# Mutating a nanobody against a DUF1993 protein

An arginine on a strand, followed by a phenylalanine and two glycines, marked one part of a site on the DUF1993 domain-containing protein of Paraburkholderia panacisoli. The binder modelled there was a nanobody, numbered here sequentially along its chain. All structures and outcomes came from prediction, with nothing measured in the lab.

Target sequence: MVFSLYDVSIPVMIRGLGIMSQYFEQASAFAAENNINPTVLVEARLAPDMLPLAGQVQRASDNAKGAIERLTGREMPSFPDNETTFADLQDRIKKTISLLEAVKPDEIKDSEDLHVEMRFGGVDNVLRRDTYALTFLLPSFFFHVTTMHNILRHNGLKIGKVDYIGALTRVEA

Starting nanobody: QVQLQESGGGLVQPGGSLRLSCAASGSVSSIDTLGWYRQPPGKQREWVATITYKDKIDYADSVKGRFAISRDNAKNTVYLQMNDLKPEDTAVYYCNAKGDSFQSWGQGTQVTVSS

Co-folded model of the target and the binder:
């Protein structure tokens, strides 16, 4: 059995964005229960020079949109980084999932001769598509999902690895 | 990391103009987005404008048509031209730099528009 580039990118990121969406539902309930202004959580960060919660969502969203452009050649809409509320960030997550859901498996070709051009760390790179997906895209995307998890956990949400992994698709008994 | 130094704030009459500057130093090649935020008296910091390394520009609705963001890559400097200033534009203006996983802020510059 061979996994396609589609299999390891599109549905994986849809699932990860779904986890971020569930975290906002939990964060909203937590803020209401503890009489916390949600803006405190939206702007929360683990270190002064790290991106805040909003930034983690924005970067995960941009990773997903960038993957669509690089793997399909589609032009994606620009999402400015102007979200200030949980609802704004949920809307961004919803729009990003909708873009991913529109991608069909046959739009992503598994060819050694197809490359990805991308900038990282101020450096322009040309990567094989599998190298891009496995060594940059997935690690970068889940870096931001995990950082969102850790920001919320640090601020008191009772979330753990079970929440991060999410519901598993089981084989029927 | 990235250090940011703002300048150009001051006192101005309604309808007047100011140009803010922000010089970036350090790991400037790591910057993906430069921007301006402001904190009005007694309010939370709010977004004003951003410019990406590909020159994609976005503005808050409250400043569209009056403010213009630009940059000079040779000087690693971002500017905010503020025209037709109103009393509600009074705030401390902060320069912001973002990369893949970091964000840096300047110390801020005061803009006061007297009514």
């Amino acid at each position: 059995m061979v996994f396609s580039l589609y299999d390891v990118s599109i549905p994986v990121m849809i699932r990860g964005l779904g986890i971020m969406s569930q975290y906002f539902e939990q964060a909203s309930a937590f803020a209401a229960e503890n009489n916390i202004n949600p803006t405190v959580l939206v702007e929360a960060r683990l270190a002064p020079d790290m991106l805040p919660l909003a930034g983690q969502v924005q970067r995960a969203s941009d990773n997903a949109k960038g993957a669509i452009e690089r793997l399909t050649g589609r032009e994606m809409p620009s999402f400015p980084d102007n979200e200030t509320t949980f609802a704004d960030l949920q809307d961004r997550i919803k729009k990003t999932i909708s873009l991913l859901e529109a991608v069909k498996p046959d739009e992503i070709k598994d060819s050694e001769d197809l490359h990805v051009e991308m900038r990282f760390g101020g450096v322009d790179n040309v990567l094989r598509r599998d190298t891009y997906a496995l060594t940059f895209l997935l690690p970068s995307f889940f870096f931001h999902v995990t950082t969102m998890h850790n920001i919320l956990r640090h601020n008191g949400l009772k979330i753990g690895k079970v929440d991060y992994i999410g519901a598993l698709t089981r084989v029927e008994a | 990391q990235v250090q940011l130094q703002e300048s150009g704030g001051g006192l101005v009459q309604p309808g007047g103009s100011l140009r803010l500057s922000c010089a970036a130093s350090g790991s400037v090649s790591s910057i993906d987005t430069l921007g301006w935020y402001r904190q009005p008296p007694g309010k939370q910091r709010e977004w004003v404008a951003t410019i990406t390394y590909k020159d994609k520009i976005d503005y808050a609705d409250s400043v569209k048509g009056r403010f213009a963001i630009s940059r000079d890559n040779a000087k690693n400097t971002v500017y905010l031209q503020m025209n037709d200033l109103k009393p509600e534009d009074t705030a401390v203006y902060y320069c912001n730099a973002k990369g893949d996983s970091f964000q840096s802020w300047g110390q801020g510059t005061q803009v006061t528009v007297s009514s």

Each variant was compared with its parent, the best design up to that point. Mutated residues always belong to the binder.

## Tyr53→Met

Tyr53 in CDR2 rested against target Arg119. With methionine there, predicted binding deteriorated sharply. No reliable pose emerged, but a flat ring may suit arginine's planar guanidinium group better than a flexible chain does.

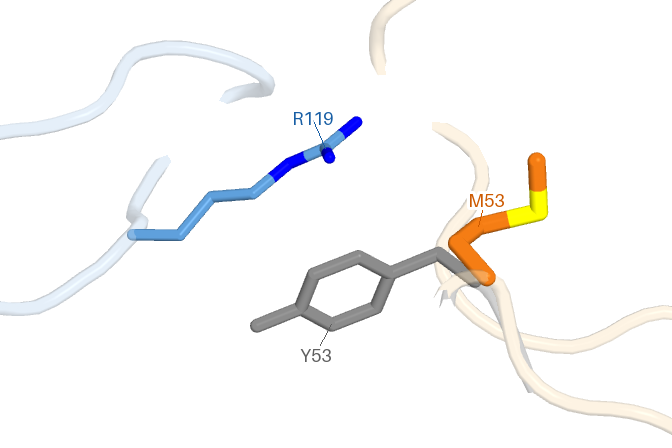
Tyr53→Met on the parent's pose near target Arg119, with the old side chain gray, the new one orange and target residues blue. Throughout, dashed lines are the polar contacts of just the one model drawn; the text goes by what most predictions agree on, which may be fewer bonds.

## Ser101→Gly

Ser101 in CDR3 lay against target Phe143. The glycine variant was expected to bind less avidly than the parent. Its placement was uncertain, and removing the side chain may have cost contact or loosened the loop.

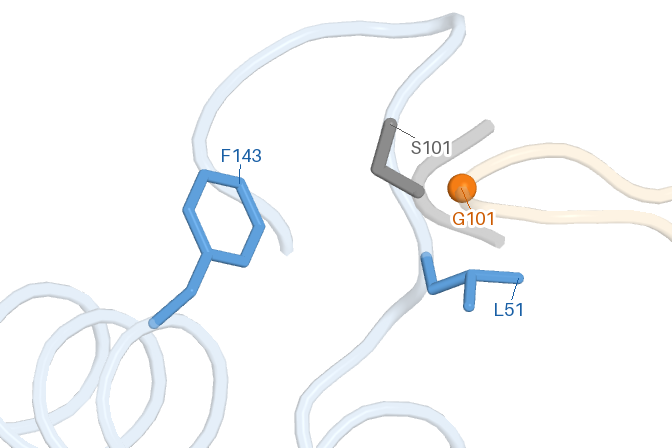
Ser101→Gly with target Leu51 and Phe143.

## Ser29→Asn/Ser101→Asp

Ser29 in CDR1 grazed target Arg119, Gly121 and Gly122, while Ser101 met Phe143. Association was predicted to be favored, and this variant became the parent.

The pose shifted. Asn29 settled against target Gly122, and Asp101 only brushed Leu51 and His144. Binder Lys98 gained a salt bridge to target Asp62, while binder Gln103 lost its backbone hydrogen bond with target Asp49. Neither mutation could be credited alone.

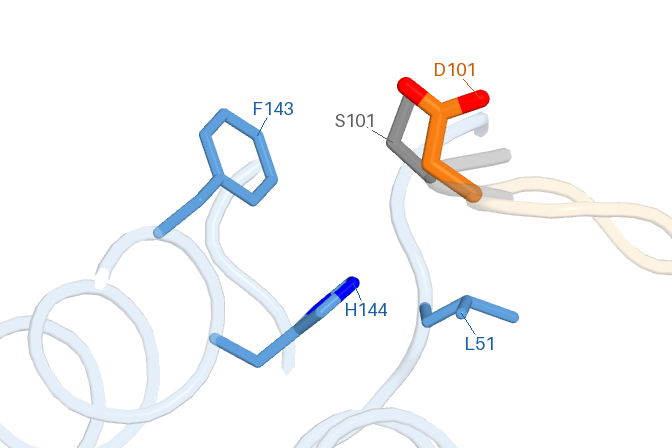
Ser101→Asp with target Leu51, Phe143 and His144.

## Asp32→Arg/Asp58→His

Asp32 in CDR1 had no stable contact, while Asp58 in CDR2 touched and hydrogen-bonded to target Ser78. The pair was computed to bind far better and was carried forward.

The pose moved again. Arg32 hydrogen-bonded to the backbone of target Arg119, despite lying near the like charge of Arg70. His58 kept the Ser78 bond and also leaned on Pro80. In CDR3, Lys98 traded its salt bridge and an unfavorable approach to target Arg59 for contact with Leu51. Binder Asp100 bonded to the target's Gly121 backbone, and Asp101 met Phe143. The gain may have reflected this whole rearrangement.

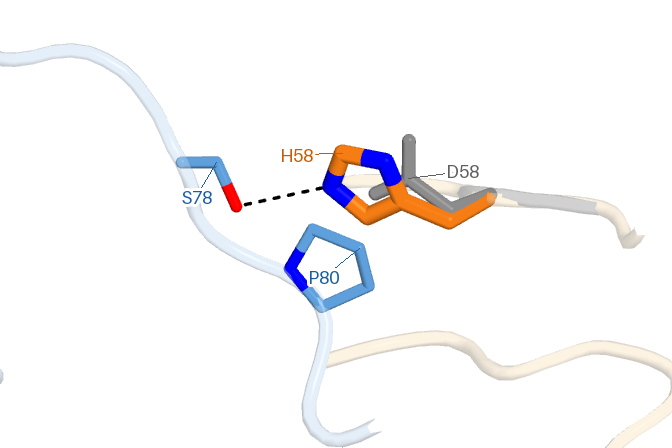
Asp58→His with target Ser78 and Pro80, the old binder laid onto the new pose.

## Arg32→Trp

Arg32 bonded to the backbone of target Arg119, close to Arg70. Modelled binding deteriorated with tryptophan. The ring lay against target Arg59 instead, and binder Asp100 lost both Phe120 and Gly121. Relieving a charge repulsion apparently did not make up for the lost contacts.

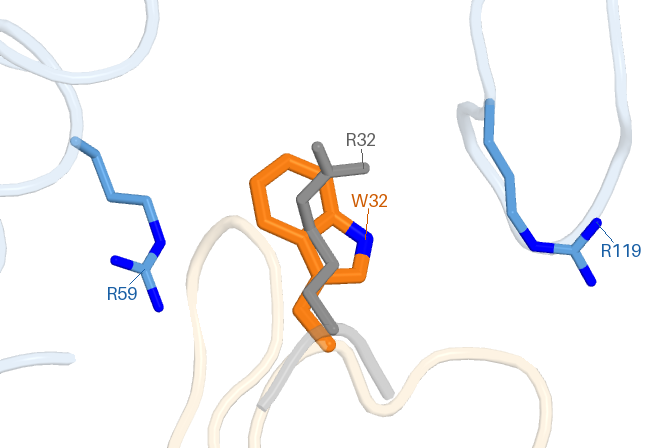
Arg32→Trp with target Arg59 and Arg119.

## Asp100→Gln/Asp101→Val

Asp100 touched target Phe120 and bonded to the Gly121 backbone, while Asp101 contacted Phe143. Predicted binding fell steeply when both were replaced. With no trustworthy pose, the loss could not be traced to either mutation.

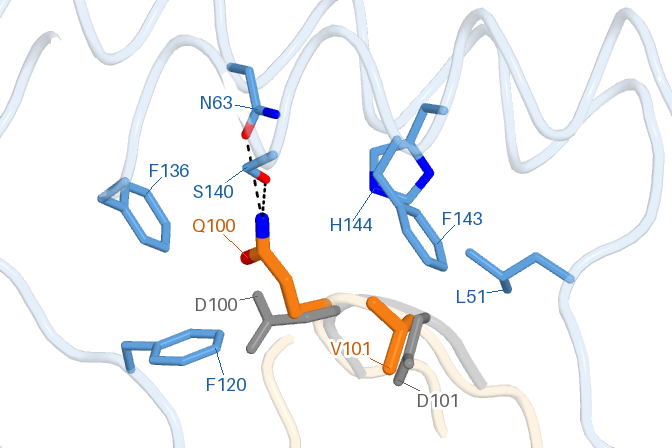
Asp100→Gln/Asp101→Val with nearby target residues including Phe120, Phe143 and His144.

## Asp101→Ser

This mutation restored the original serine where Asp101 met target Phe143. The variant was expected to bind much less avidly. Ser101 only skimmed target Asp49, Met50, Leu51 and Phe143. Aspartate therefore mattered in this parent, perhaps by filling the space or shaping the loop, since it had no evident charge partner.

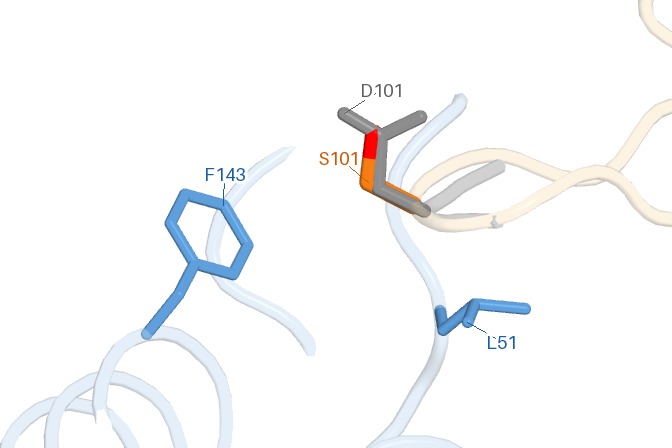
Asp101→Ser with target Leu51 and Phe143.

## Gln103→Trp

Gln103 in CDR3 lay on target Leu51 and had regained its backbone hydrogen bond with Asp49. With tryptophan, association was strongly disfavored in the model.

Trp103 covered target Leu51, Pro52 and Gly55, and binder Tyr37 and Lys98 reached Asp81. However, the Asp49 bond disappeared, as did the contacts of binder His58 with Pro80, Lys98 with Leu51 and Asp100 with Gly121. The bulky ring probably disturbed the fit well beyond its own position.

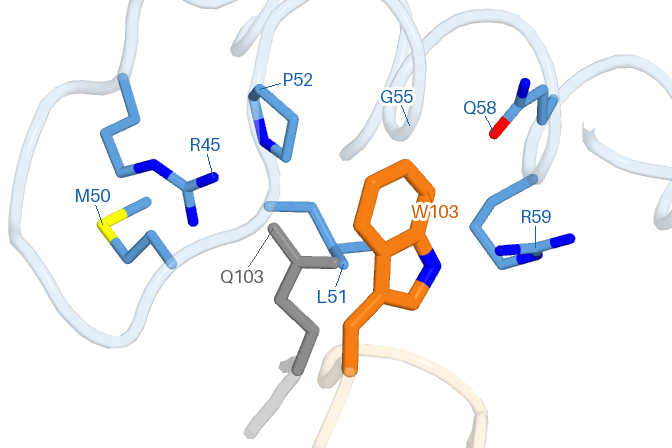
Gln103→Trp with surrounding target residues including Leu51, Pro52 and Gly55.

## Asp100→Tyr

Asp100 sat against target Phe120 and bonded to the backbone of Gly121. Tyrosine came out far worse in the prediction. It still touched Phe120 but bonded to the Arg119 backbone instead, and binder Arg32 lost its own bond there. The longer side chain seemed to replace two backbone attachments with one.

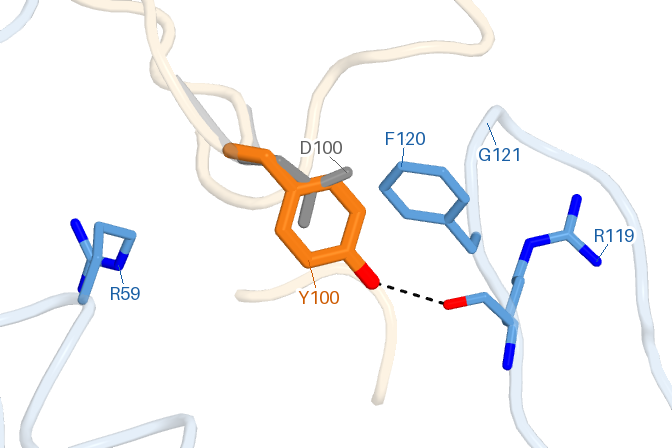
Asp100→Tyr with target Arg59, Arg119, Phe120 and Gly121.

## Arg32→Trp/Tyr53→Glu

Both old residues engaged target Arg119, Arg32 by a backbone bond and Tyr53 by packing. Computed binding deteriorated against the parent.

Trp32 again lay on target Arg59, and binder Asp100 again lost Phe120 and Gly121, although binder Gly99 gained a backbone bond to Arg59. Glu53 found no lasting partner, so placing an acid near an arginine had not secured a salt bridge. Trp32 alone had already lowered the prediction, leaving the glutamate's share unclear.

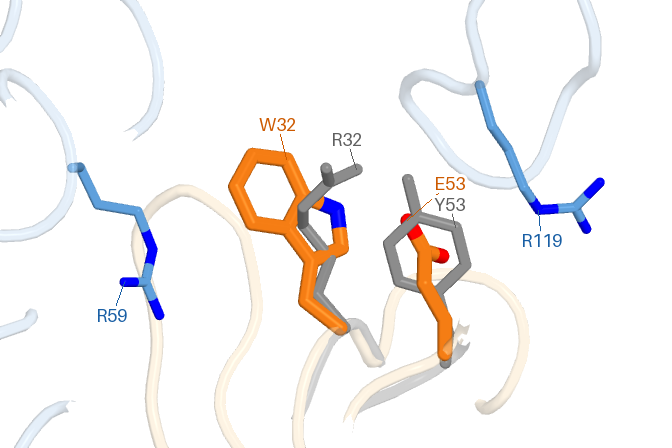
Arg32→Trp/Tyr53→Glu with target Arg59 and Arg119.

## Tyr53→Ser/Asp101→Tyr

Tyr53 contacted target Arg119, and Asp101 contacted Phe143. Predicted binding dropped greatly, and the complex could not be modelled with confidence. Both positions had already proved sensitive, so either mutation might have been responsible.

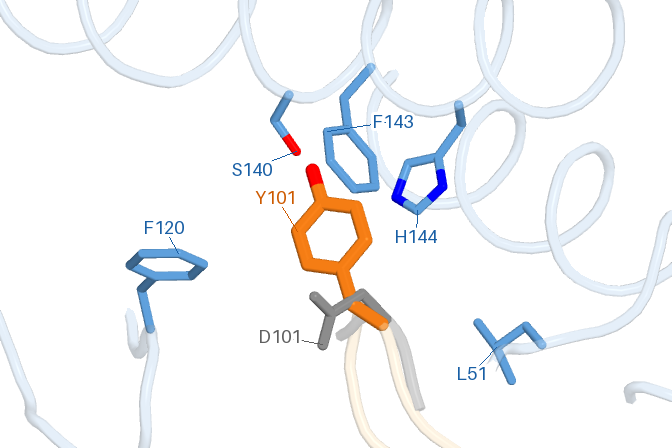
Asp101→Tyr on the parent's pose, with target residues including Leu51, Phe143 and His144.

## Phe102→Trp

Phe102 in CDR3 made only glancing contact with target Asp49 and Leu51. The tryptophan variant was expected to bind more avidly and became the parent. Trp102 touched the same residues just as lightly, so the contacts did not explain the gain.

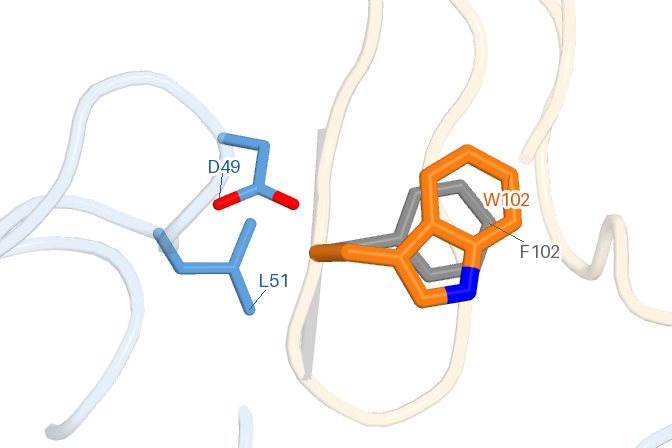
Phe102→Trp with target Asp49 and Leu51.

## Asn29→Phe

By now, Asn29 shared a backbone hydrogen bond with target Arg119. With phenylalanine, modelled association was disfavored. The bond was gone, and Phe29 merely grazed target Arg119, Gly121 and Gly122. Exposed backbone around glycines probably offered little to a large hydrophobic ring.

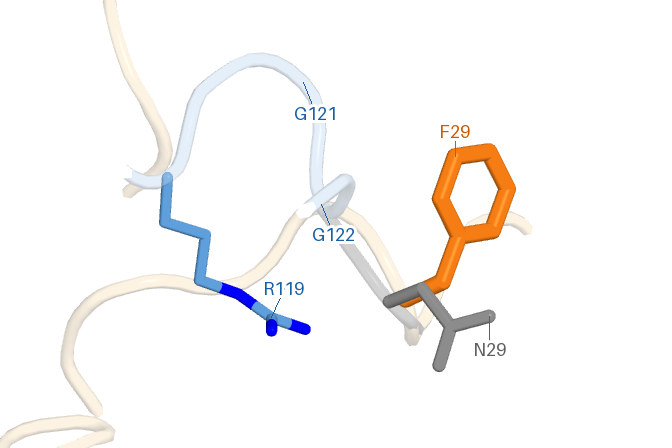
Asn29→Phe with target Arg119, Gly121 and Gly122.

## Asp100→Ser/Asp101→Trp

The two aspartates contacted target Phe120, Gly121 and Phe143. This replacement was computed to bind far worse and gave no dependable pose. The result fitted the earlier sensitivity of both positions without separating their effects.

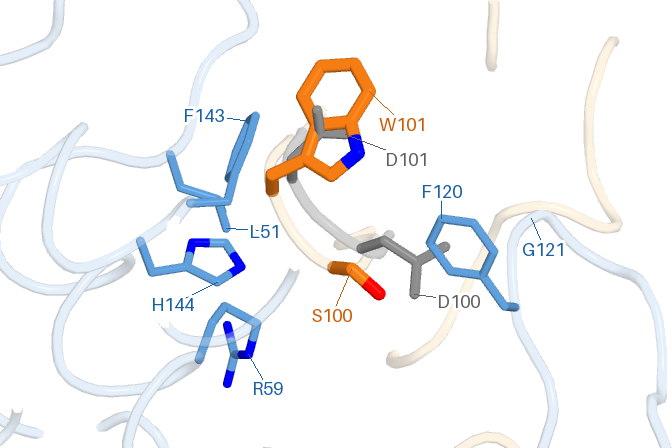
Asp100→Ser/Asp101→Trp on the parent's pose, with target residues including Phe120, Gly121 and Phe143.

## Lys98→Ile

Lys98 in CDR3 rested on target Leu51. Predicted binding held about steady with isoleucine, and the parent was kept. Ile98 only brushed target Leu51 and Arg59, suggesting that neither lysine's charge nor its close packing was essential.

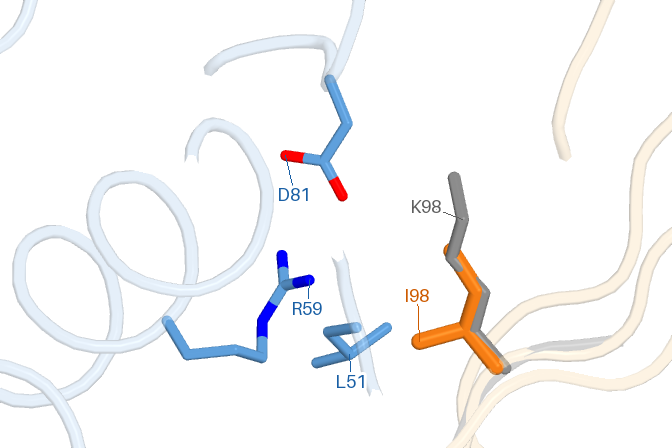
Lys98→Ile with target Leu51, Arg59 and Asp81.

## Arg32→Lys/Gly99→Asn

Arg32 bonded to the target's Arg119 backbone, while Gly99 in CDR3 lightly touched Arg59. Predicted binding deteriorated markedly.

Lys32 formed a salt bridge with target Glu69, still near Arg70, and Asn99 grazed Arg59 and Asp62. In the shifted pose, binder Lys56 paired with target Glu75, but Tyr53 left Arg119, His58 lost its Ser78 bond, and Lys98 approached the like charge of Arg59. The new salt bridges apparently could not offset these changes, which either mutation might have caused.

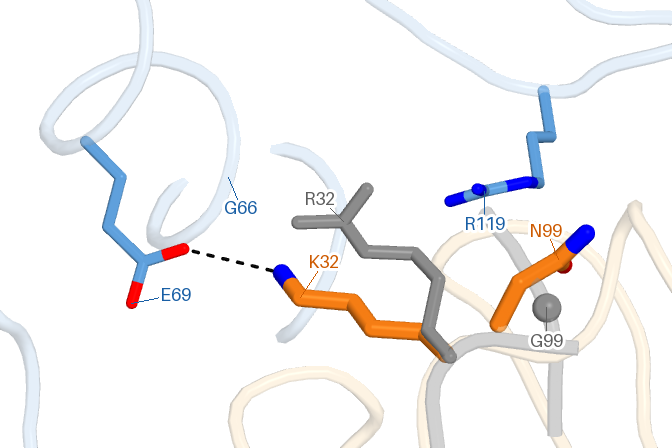
Arg32→Lys/Gly99→Asn with target Gly66, Glu69 and Arg119, the old binder laid onto the new pose.

## The resulting design

The best design carried Ser29→Asn/Asp32→Arg/Asp58→His/Ser101→Asp/Phe102→Trp. Its interface was modelled with confidence, and it was predicted to bind far better than the starting nanobody.

Final sequence: QVQLQESGGGLVQPGGSLRLSCAASGSVNSIRTLGWYRQPPGKQREWVATITYKDKIHYADSVKGRFAISRDNAKNTVYLQMNDLKPEDTAVYYCNAKGDDWQSWGQGTQVTVSS

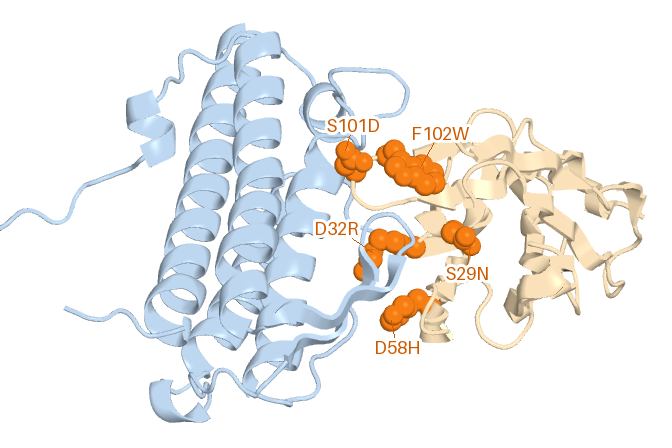
The final complex, with the target pale blue, the binder pale orange and the mutated side chains as orange spheres.

## What this target wants from a binder

The predictions favored a binder that engaged the target's Arg119–Gly121 stretch from all three CDRs. Asn29 and Arg32 supplied hydrogen bonds to Arg119, Tyr53 laid a ring against it, and the short, polar Asp100 touched Phe120 while bonding to Gly121.

Elsewhere, they favored binder Asp101 against target Phe143, and Gln103 on Leu51 with its backbone bonded to Asp49. Tryptophan was preferred to phenylalanine at binder position 102, for unclear reasons, while position 98 tolerated isoleucine. Binder His58 and Trp47 covered the target's Ser78–Asn82 loop, though His58 was never tested alone and Trp47 was never mutated.

The models argued against large aromatics at binder positions 29, 32, 100 and 103, and against replacing Tyr53 or Asp101. New salt bridges or extra packing did not pay when they came at the expense of the hydrogen bonds to the target's backbone.